Side-chain changes in a minibinder against a MIP18 family-like domain-containing protein

The surface that this binder covered on its target, a MIP18 family-like domain-containing protein, consisted mostly of loops, with prolines and tryptophans set among small polar residues. The 63-residue binder faced it with three strands, their adjoining loops and a C-terminal helix.

Target sequence: MTSEEPTNTTEDSDAQPKELRERPDTQTPEDLARASDVEEYMRDVIDPELGINVVDLGLVYDIWIENGTEAVVNMTLTSPACPLTDVLEDQAEAAVVGNGVATKLTLQWVWMPPWTPAMITEEGREQLRALGFSV

Starting binder sequence: PPRIEALRLRDGRYLFFFYLDPEDPYDFAAVIRDSEEEAREAFREKGAERLRREYLEAMRRAR

Predicted structure:
């Protein structure tokens, strides 16, 4: 039984992301189901650089649940040229918390591994090709 | 010469990926330039290692 320790229950309001949270060693079956639902709602979040949802671009690296209903999402950007993280955060909050799939969302920006087009799903490539990209 | 792929960014420039190993699509260098010709010039002048390092540093700053 380990004990606790600095189990951070603080969050929030002053949202100072001093350190990224790490995925816990275990997730309950209910947590896994909710994380899968979070992923589906994250498909409503559109990357403003490429115009396609962030899940099909491969930008969402991990999703897990804490405290039964609070989602943590690790994701990245397609490019350093114009980091529109505030737009993505607002969309993700609306998609996940606004639709009630989680009571809270912590979106963690990660840079490793660096994103590459090889991470785009086949559905994402089809949509990019419909927009005129050569992928 | 490595295979290259380009994605157009909102500001009109392109993000070019140079794939360094045909059997490993995650082994790449990347650079942002206005055209493929300029990207290939950067690759010839700086080389894959320097381009990769500059790209990774730019990604770290972006977040």
């Amino acid at each position: 039984m380990t004990s606790e320790e600095p189990t951070n229950t603080t969050e929030d309001s002053d949202a100072q992301p001093k350190e990224l949270r790490e995925r816990p060693d275990t997730q309950t079956p209910e947590d896994l189901a909710r994380a899968s639902d979070v992923e589906e709602y994250m498909r409503d979040v559109i990357d403003p650089e490429l115009g396609i949802n962030v899940v099909d671009l491969g930008l969402v690296y991990d999703i897990w649940i804490e405290n039964g209903t609070e989602a943590v999402v690790n994701m990245t950007l397609t490019s350093p040229a114009c980091p529109l993280t505030d737009v993505l955060e607002d969309q993700a909050e609306a998609a996940v918390v606004g639709n009630g799939v989680a009571t809270k969302l912590t979106l963690q920006w990660v840079w490793m591994p660096p994103w590459t087009p090889a991470m785009i799903t086949e559905e994402g490539r089809e949509q990019l090709r419909a927009l005129g990209f050569s992928v | 010469p490595p295979r290259i792929e380009a994605l157009r960014l909102r500001d009109g420039r392109y993000l070019f990926f140079f794939y360094l190993d045909p059997e490993d699509p995650y082994d790449f260098a990347a650079v942002i330039r206005d055209s493929e010709e300029e990207a290939r010039e950067a690759f010839r002048e700086k080389g894959a290692e320097r381009l990769r390092r500059e790209y990774l540093e730019a990604m770290r700053r972006a977040r």

All structures and binding effects described here came from computation, not experiment. Each mutant was made from the best design so far, called the parent, and compared with it.

The Ile32Phe mutant was predicted to bind far more weakly than the starting design. In the binder's third strand, Ile32 had rested against target Pro80 and Ala81, and with phenylalanine there the binder could not be placed reliably. The aromatic ring was probably too large for the space beside this loop.

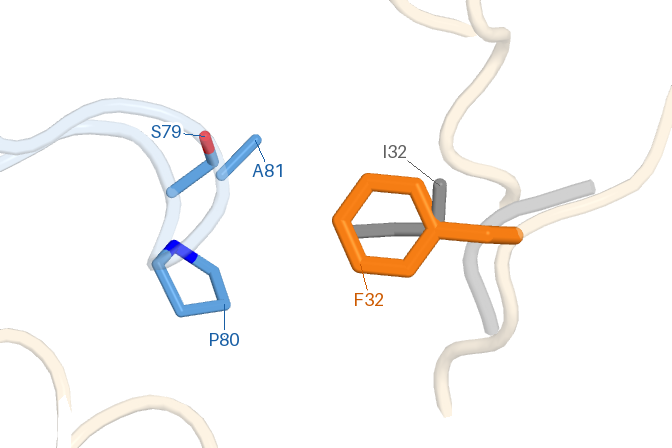
Ile32Phe near target Ser79, Pro80 and Ala81, with the old side chain in gray, the new one in orange and target residues in blue. Each close-up shows one of several predicted models, with close polar atoms joined by dashes; the text follows the consensus of the predictions, so the two can differ.

Leu9Phe + Met59Glu came out far behind in the prediction. Leu9, in the first strand, had touched target Glu49, while Met59, in the C-terminal helix, had lain against target Leu77, Ser79 and Pro80. The mutant had no dependable bound structure. Burying a carboxylate in place of methionine could be costly, but either change might have been responsible.

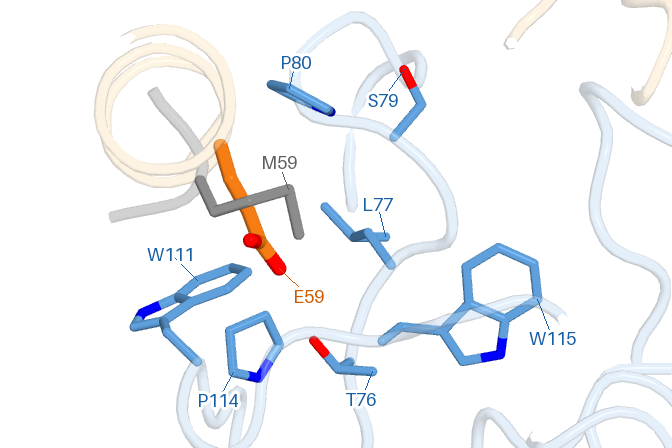
Met59Glu with target Leu77, Ser79, Pro80 and Trp111.

With Arg10Ala + Tyr55Phe, predicted binding was weaker. Binder Arg10 had reached from a loop across target Pro48, Glu49 and Leu84. Alanine kept only the Glu49 contact, including a hydrogen bond made through its own backbone. In the helix, Phe55 met target Pro80 as tyrosine had, though contacts with target Pro83 and Val110 disappeared. The shorter reach of alanine was a plausible cause, but was not tested alone.

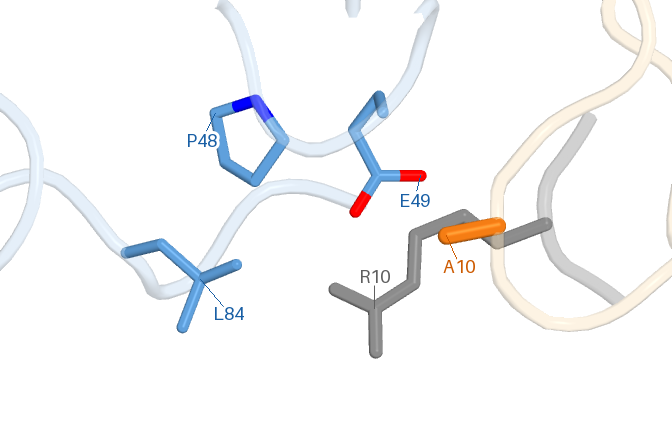
Arg10Ala beside target Pro48, Glu49 and Leu84.

Tyr19Val made the modelled interaction much weaker. This second-strand tyrosine had only grazed target Thr116, Pro117 and Ala118, yet no convincing complex formed without it. Such light contacts did not explain the loss; the ring may have supported the binder's own fold.

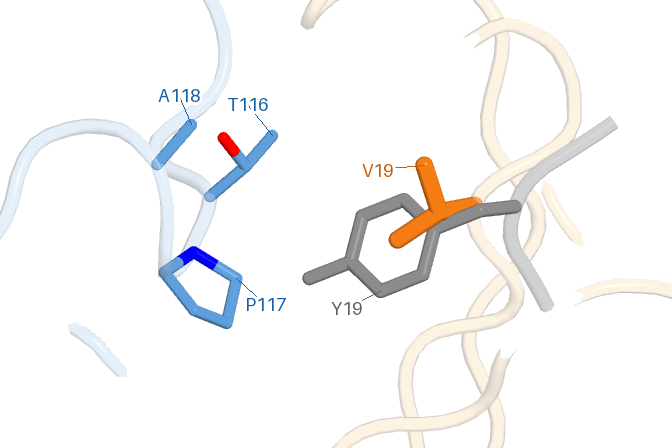
Tyr19Val near target Thr116, Pro117 and Ala118.

Tyr55Ser + Arg60His was far inferior by the score. In the parent's helix, Tyr55 had leaned on target Pro80 and Arg60 on target Trp111, whereas the mutant's position was uncertain. Aromatic rings pair well with proline, and arginine can lie along a tryptophan face, so shortening either side chain may have removed useful packing.

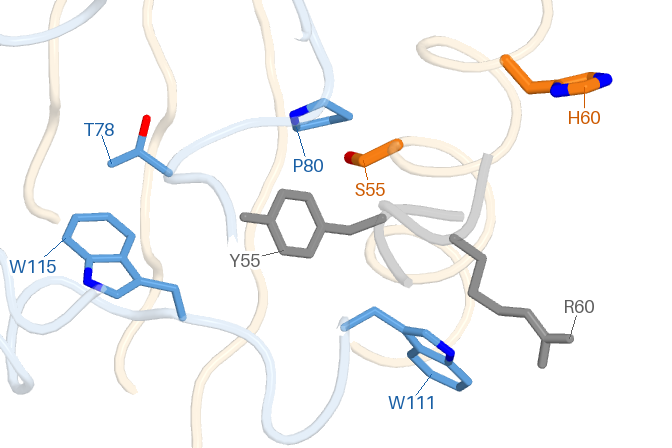
Tyr55Ser + Arg60His laid onto the parent's pose, with target Thr78, Pro80, Trp111 and Trp115.

Predicted binding fell steeply with Ala62Arg. Near the end of the binder's helix, alanine had fitted against target Pro80 and Pro83. Arginine kept Pro80, exchanged Pro83 for target Leu77 and hydrogen-bonded to the target backbone at Pro80 and Cys82. The new bonds apparently did not repay the cost of fitting a long, charged side chain where a methyl group had sat.

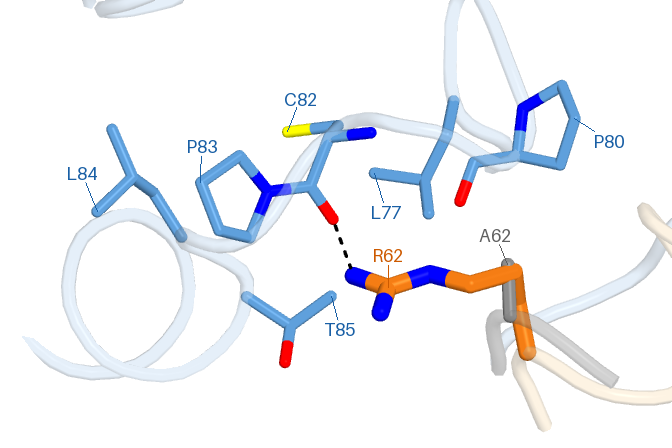
Ala62Arg among target Leu77, Pro80, Cys82 and Pro83.

Arg10Ile came out far behind the parent in the prediction. Arginine's contacts with target Pro48, Glu49 and Leu84 gave way to a model with no settled binding position. Taken with the earlier alanine mutant, this suggested that the loop benefited from a long, flexible side chain with a polar tip.

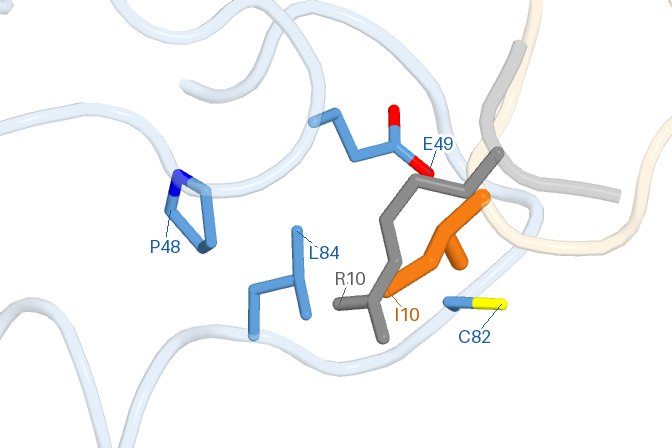
Arg10Ile with target Pro48, Glu49, Cys82 and Leu84.

Leu9Tyr was predicted to bind much more weakly. Where leucine had touched target Glu49, tyrosine also reached target Leu50 and Ser79 and hydrogen-bonded to the backbone of Thr78. However, binder Glu5, Leu15 and Ile32 lost their respective contacts with target Pro117, Ser79 and Ala81. The larger ring seemed to gain its contacts at the expense of the surrounding fit.

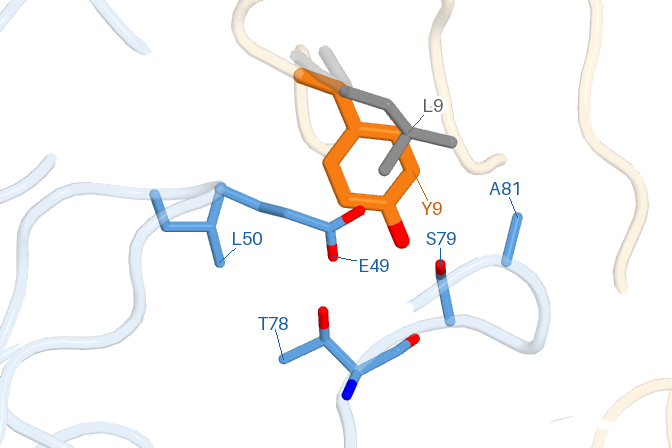
Leu9Tyr near target Glu49, Leu50, Thr78 and Ser79.

Glu5Gln was predicted to bind more tightly. In the first strand, glutamate had touched target Pro117 and formed a salt bridge with target Arg125. Glutamine kept the proline contact and instead hydrogen-bonded to the backbone of target Ser134, while contacts elsewhere with target Leu50, Ser79 and Val110 faded. A neutral amide costs less to withdraw from water than a carboxylate, which may have outweighed the lost bridge. This mutant became the parent.

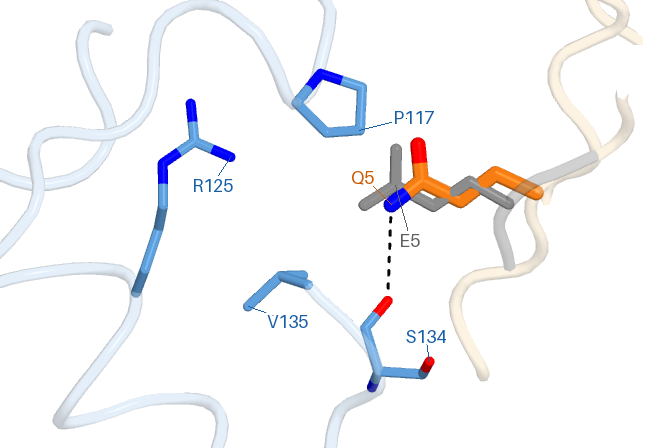
Glu5Gln with target Pro117, Arg125, Ser134 and Val135.

For Arg8Tyr + Leu9Lys, the modelled interaction became far weaker. Of these first-strand neighbors, Arg8 had only brushed target Leu50 and Phe133, and Leu9 had rested on target Glu49. The mutant gave no trustworthy complex, so the effect of the new ring could not be separated from that of the relocated charge.

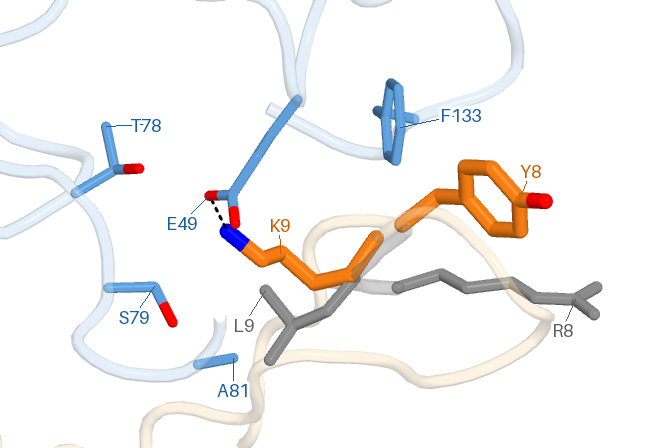
Arg8Tyr + Leu9Lys near target Glu49, Thr78, Ser79 and Phe133.

Leu15Asn + Phe28Ile came out ahead in the prediction. In the second strand, Leu15 had hardly reached target Thr78 and Ser79, whereas asparagine hydrogen-bonded to the Thr78 backbone. In the third strand, Ile28 kept phenylalanine's contacts with target Pro114 and Thr116. Elsewhere, binder Arg8 gained hydrogen bonds to the target backbone at Leu131 and Gly132, and the backbone of binder Pro25 bonded to target Thr116. Binder Tyr26 lost its contact with Thr116, and binder Tyr55 its bond to Thr78. An amide facing exposed backbone and a smaller hydrophobic side chain may have let the binder settle better, though neither change could be credited alone. Both joined Glu5Gln in the new parent.

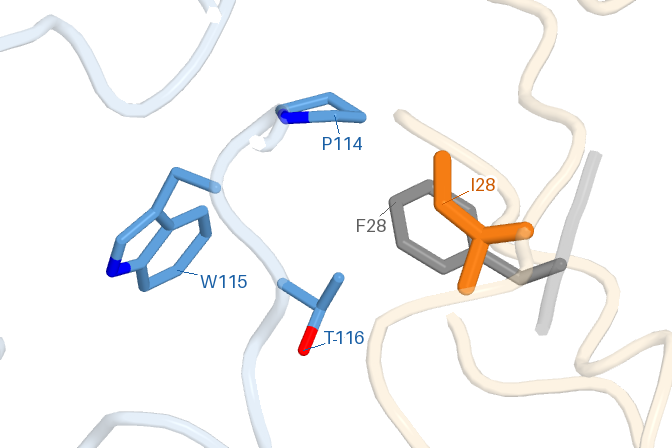
Phe28Ile beside target Pro114, Trp115 and Thr116.

Leu7Lys + Arg63Gln was far inferior to this parent by the score. Leu7, in the first strand, had nestled against target Trp115 and Pro117, and the binder's terminal Arg63 had lain along target Trp109 and Trp111. No reliable arrangement emerged for the mutant. Charge on a nonpolar patch, reduced coverage of the tryptophans, or both could have accounted for the loss.

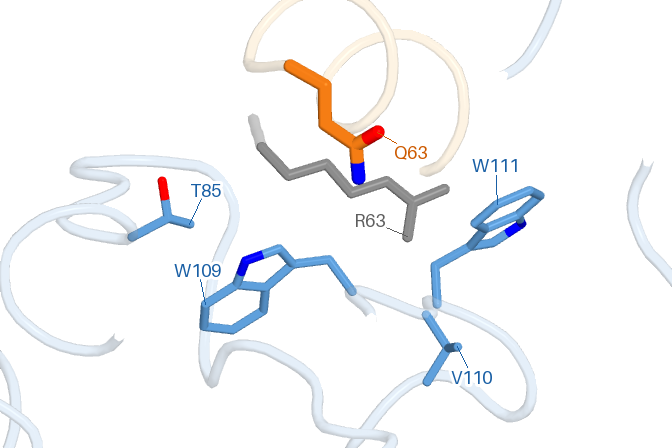
Arg63Gln laid onto the parent's pose, with target Thr85, Trp109, Val110 and Trp111.

With Tyr19Thr + Leu56Met, predicted binding was much weaker. Threonine made no consistent contact where tyrosine had skimmed the target. In the helix, methionine kept leucine's contacts with target Met112 and Pro114 and added Trp111. The binder shifted, however, separating its Leu7 from target Pro117 and breaking the bonds from its Arg8 to target Leu131 and Gly132. As with valine, the result fitted a structural role for Tyr19, although methionine may have contributed.

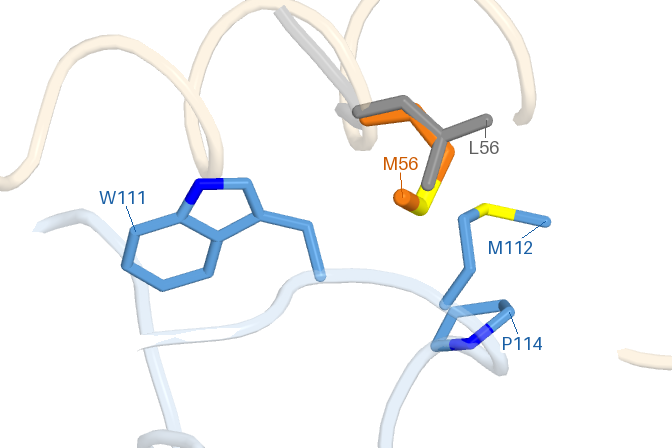
Leu56Met with target Trp111, Met112 and Pro114.

Arg8Ala + Asn15Lys greatly weakened the modelled interaction. Arg8 had bonded to target Leu131 and Gly132 and lain against Phe133, while Asn15 had bonded to target Thr78. The mutant could not be positioned with confidence. Alanine has no side-chain hydrogen-bond donor and lysine is longer than asparagine, so either attachment to the target backbone may have failed.

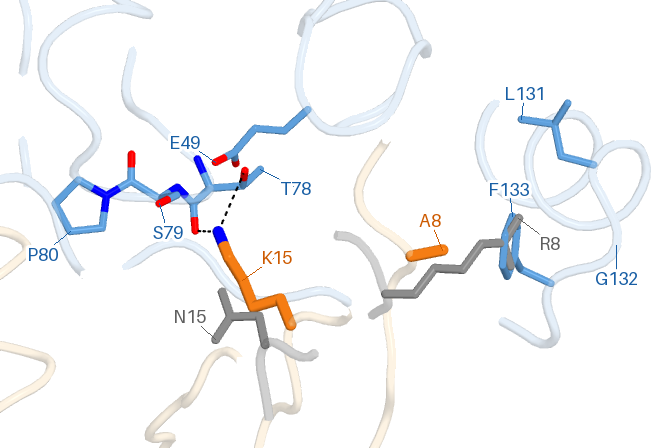
Arg8Ala + Asn15Lys with target Thr78, Leu131, Gly132 and Phe133.

The prediction put Pro25Gly + Met59Phe far behind. Glycine preserved the binder loop's backbone bond to target Thr116. Phenylalanine kept methionine's contacts with target Ser79, Pro80 and Trp111 but lost Leu77, and binder Arg8 let go of target Leu131, Gly132 and Phe133. A looser loop, or a rigid ring unable to follow methionine's path, might have unsettled the fit.

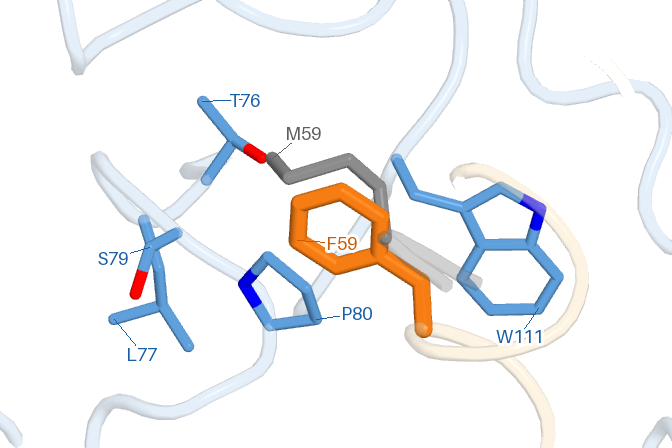
Met59Phe among target Leu77, Ser79, Pro80 and Trp111.

Leu9Lys on its own was predicted to bind far more weakly. Leucine had lain against target Glu49, and although lysine offered an opposite charge, no credible complex resulted. Together with the aromatic replacements, this suggested that the site suited a moderately sized aliphatic side chain. A neighboring glutamate does not guarantee a useful salt bridge.

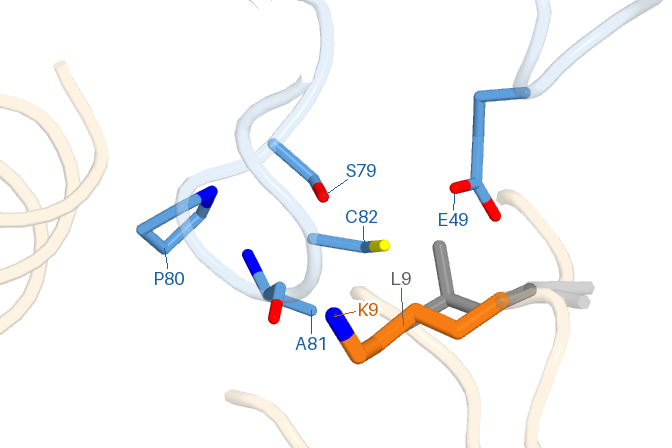
Leu9Lys laid onto the parent's pose, near target Glu49, Ser79, Pro80 and Ala81.

Tyr55Phe + Leu56Phe proved much inferior by the score. Phe55 still met target Pro80, while Phe56 kept target Met112 but traded Pro114 for Trp111. Hydrogen bonds from binder Arg8 to target Leu131 and from binder Pro25 to target Thr116 were lost. Extra bulk on the helix may have disturbed these sites, though a cost from removing the tyrosine hydroxyl could not be excluded.

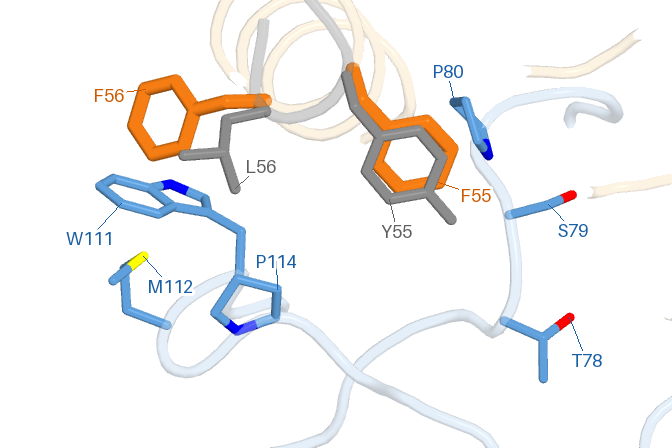
Tyr55Phe + Leu56Phe with target Pro80, Trp111, Met112 and Pro114.

Arg63Trp left predicted binding far weaker. Tryptophan retained arginine's contacts with target Trp109 and Trp111 and added Leu77 and Val110. Meanwhile, binder Arg8 lost its bonds to target Leu131 and Gly132, and binder Pro25 its bond to target Thr116. Broader packing at the terminus appeared to pull other parts of the interface out of alignment.

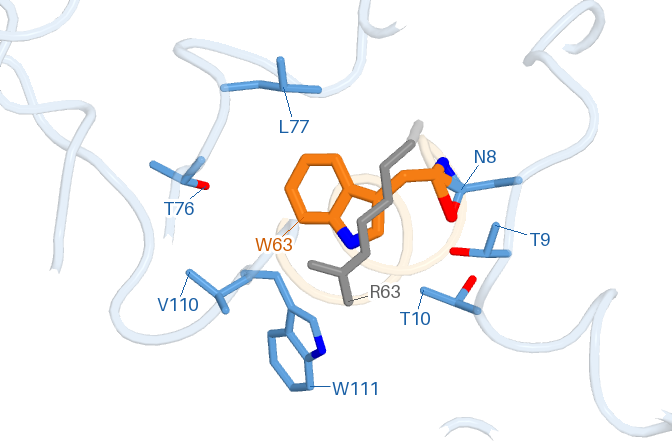
Arg63Trp near target Thr76, Leu77, Val110 and Trp111.

The best design overall carried Glu5Gln + Leu15Asn + Phe28Ile and was predicted to bind much more tightly than the starting binder.

Final binder sequence: PPRIQALRLRDGRYNFFFYLDPEDPYDIAAVIRDSEEEAREAFREKGAERLRREYLEAMRRAR

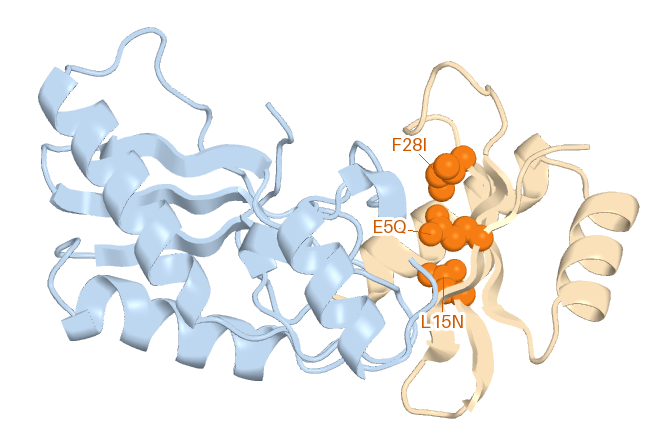
The whole final complex, with the target in pale blue, the binder in pale orange and the side chains changed by Glu5Gln + Leu15Asn + Phe28Ile as orange spheres.

The predictions favored a binder that covered the target's prolines and tryptophans with closely fitting, largely nonpolar side chains. From the strands, Leu7 and Phe17 covered target Trp115 and Pro117, Ile28 met target Pro114 and Thr116, and Leu9 lay against target Glu49. Binder Ile32, Tyr55, flexible Met59 and the small Ala58 and Ala62 surrounded target Pro80. Binder Leu56 rested on target Met112 and Pro114, and the long Arg60 and Arg63 lay against target Trp111.

Around that packing, the predictions favored polar side chains able to reach the target's backbone: binder Arg8 to target Leu131 and Gly132, Arg10 to target Pro48, and Asn15 to target Thr78. Neutral glutamine was preferred to glutamate at binder position 5, although its bond to target Ser134 did not persist in the final model. Preferences drawn from paired changes remained less certain than those from single ones.

The predictions argued against extra bulk at binder positions 9, 32, 62 and 63, lysine at position 9, and shorter replacements for Arg10 or the lightly contacting Tyr19. Several mutants gained local contacts while losing others elsewhere and came out behind, so the modelled fit of the whole interface was a better guide than the contacts of the changed residue alone.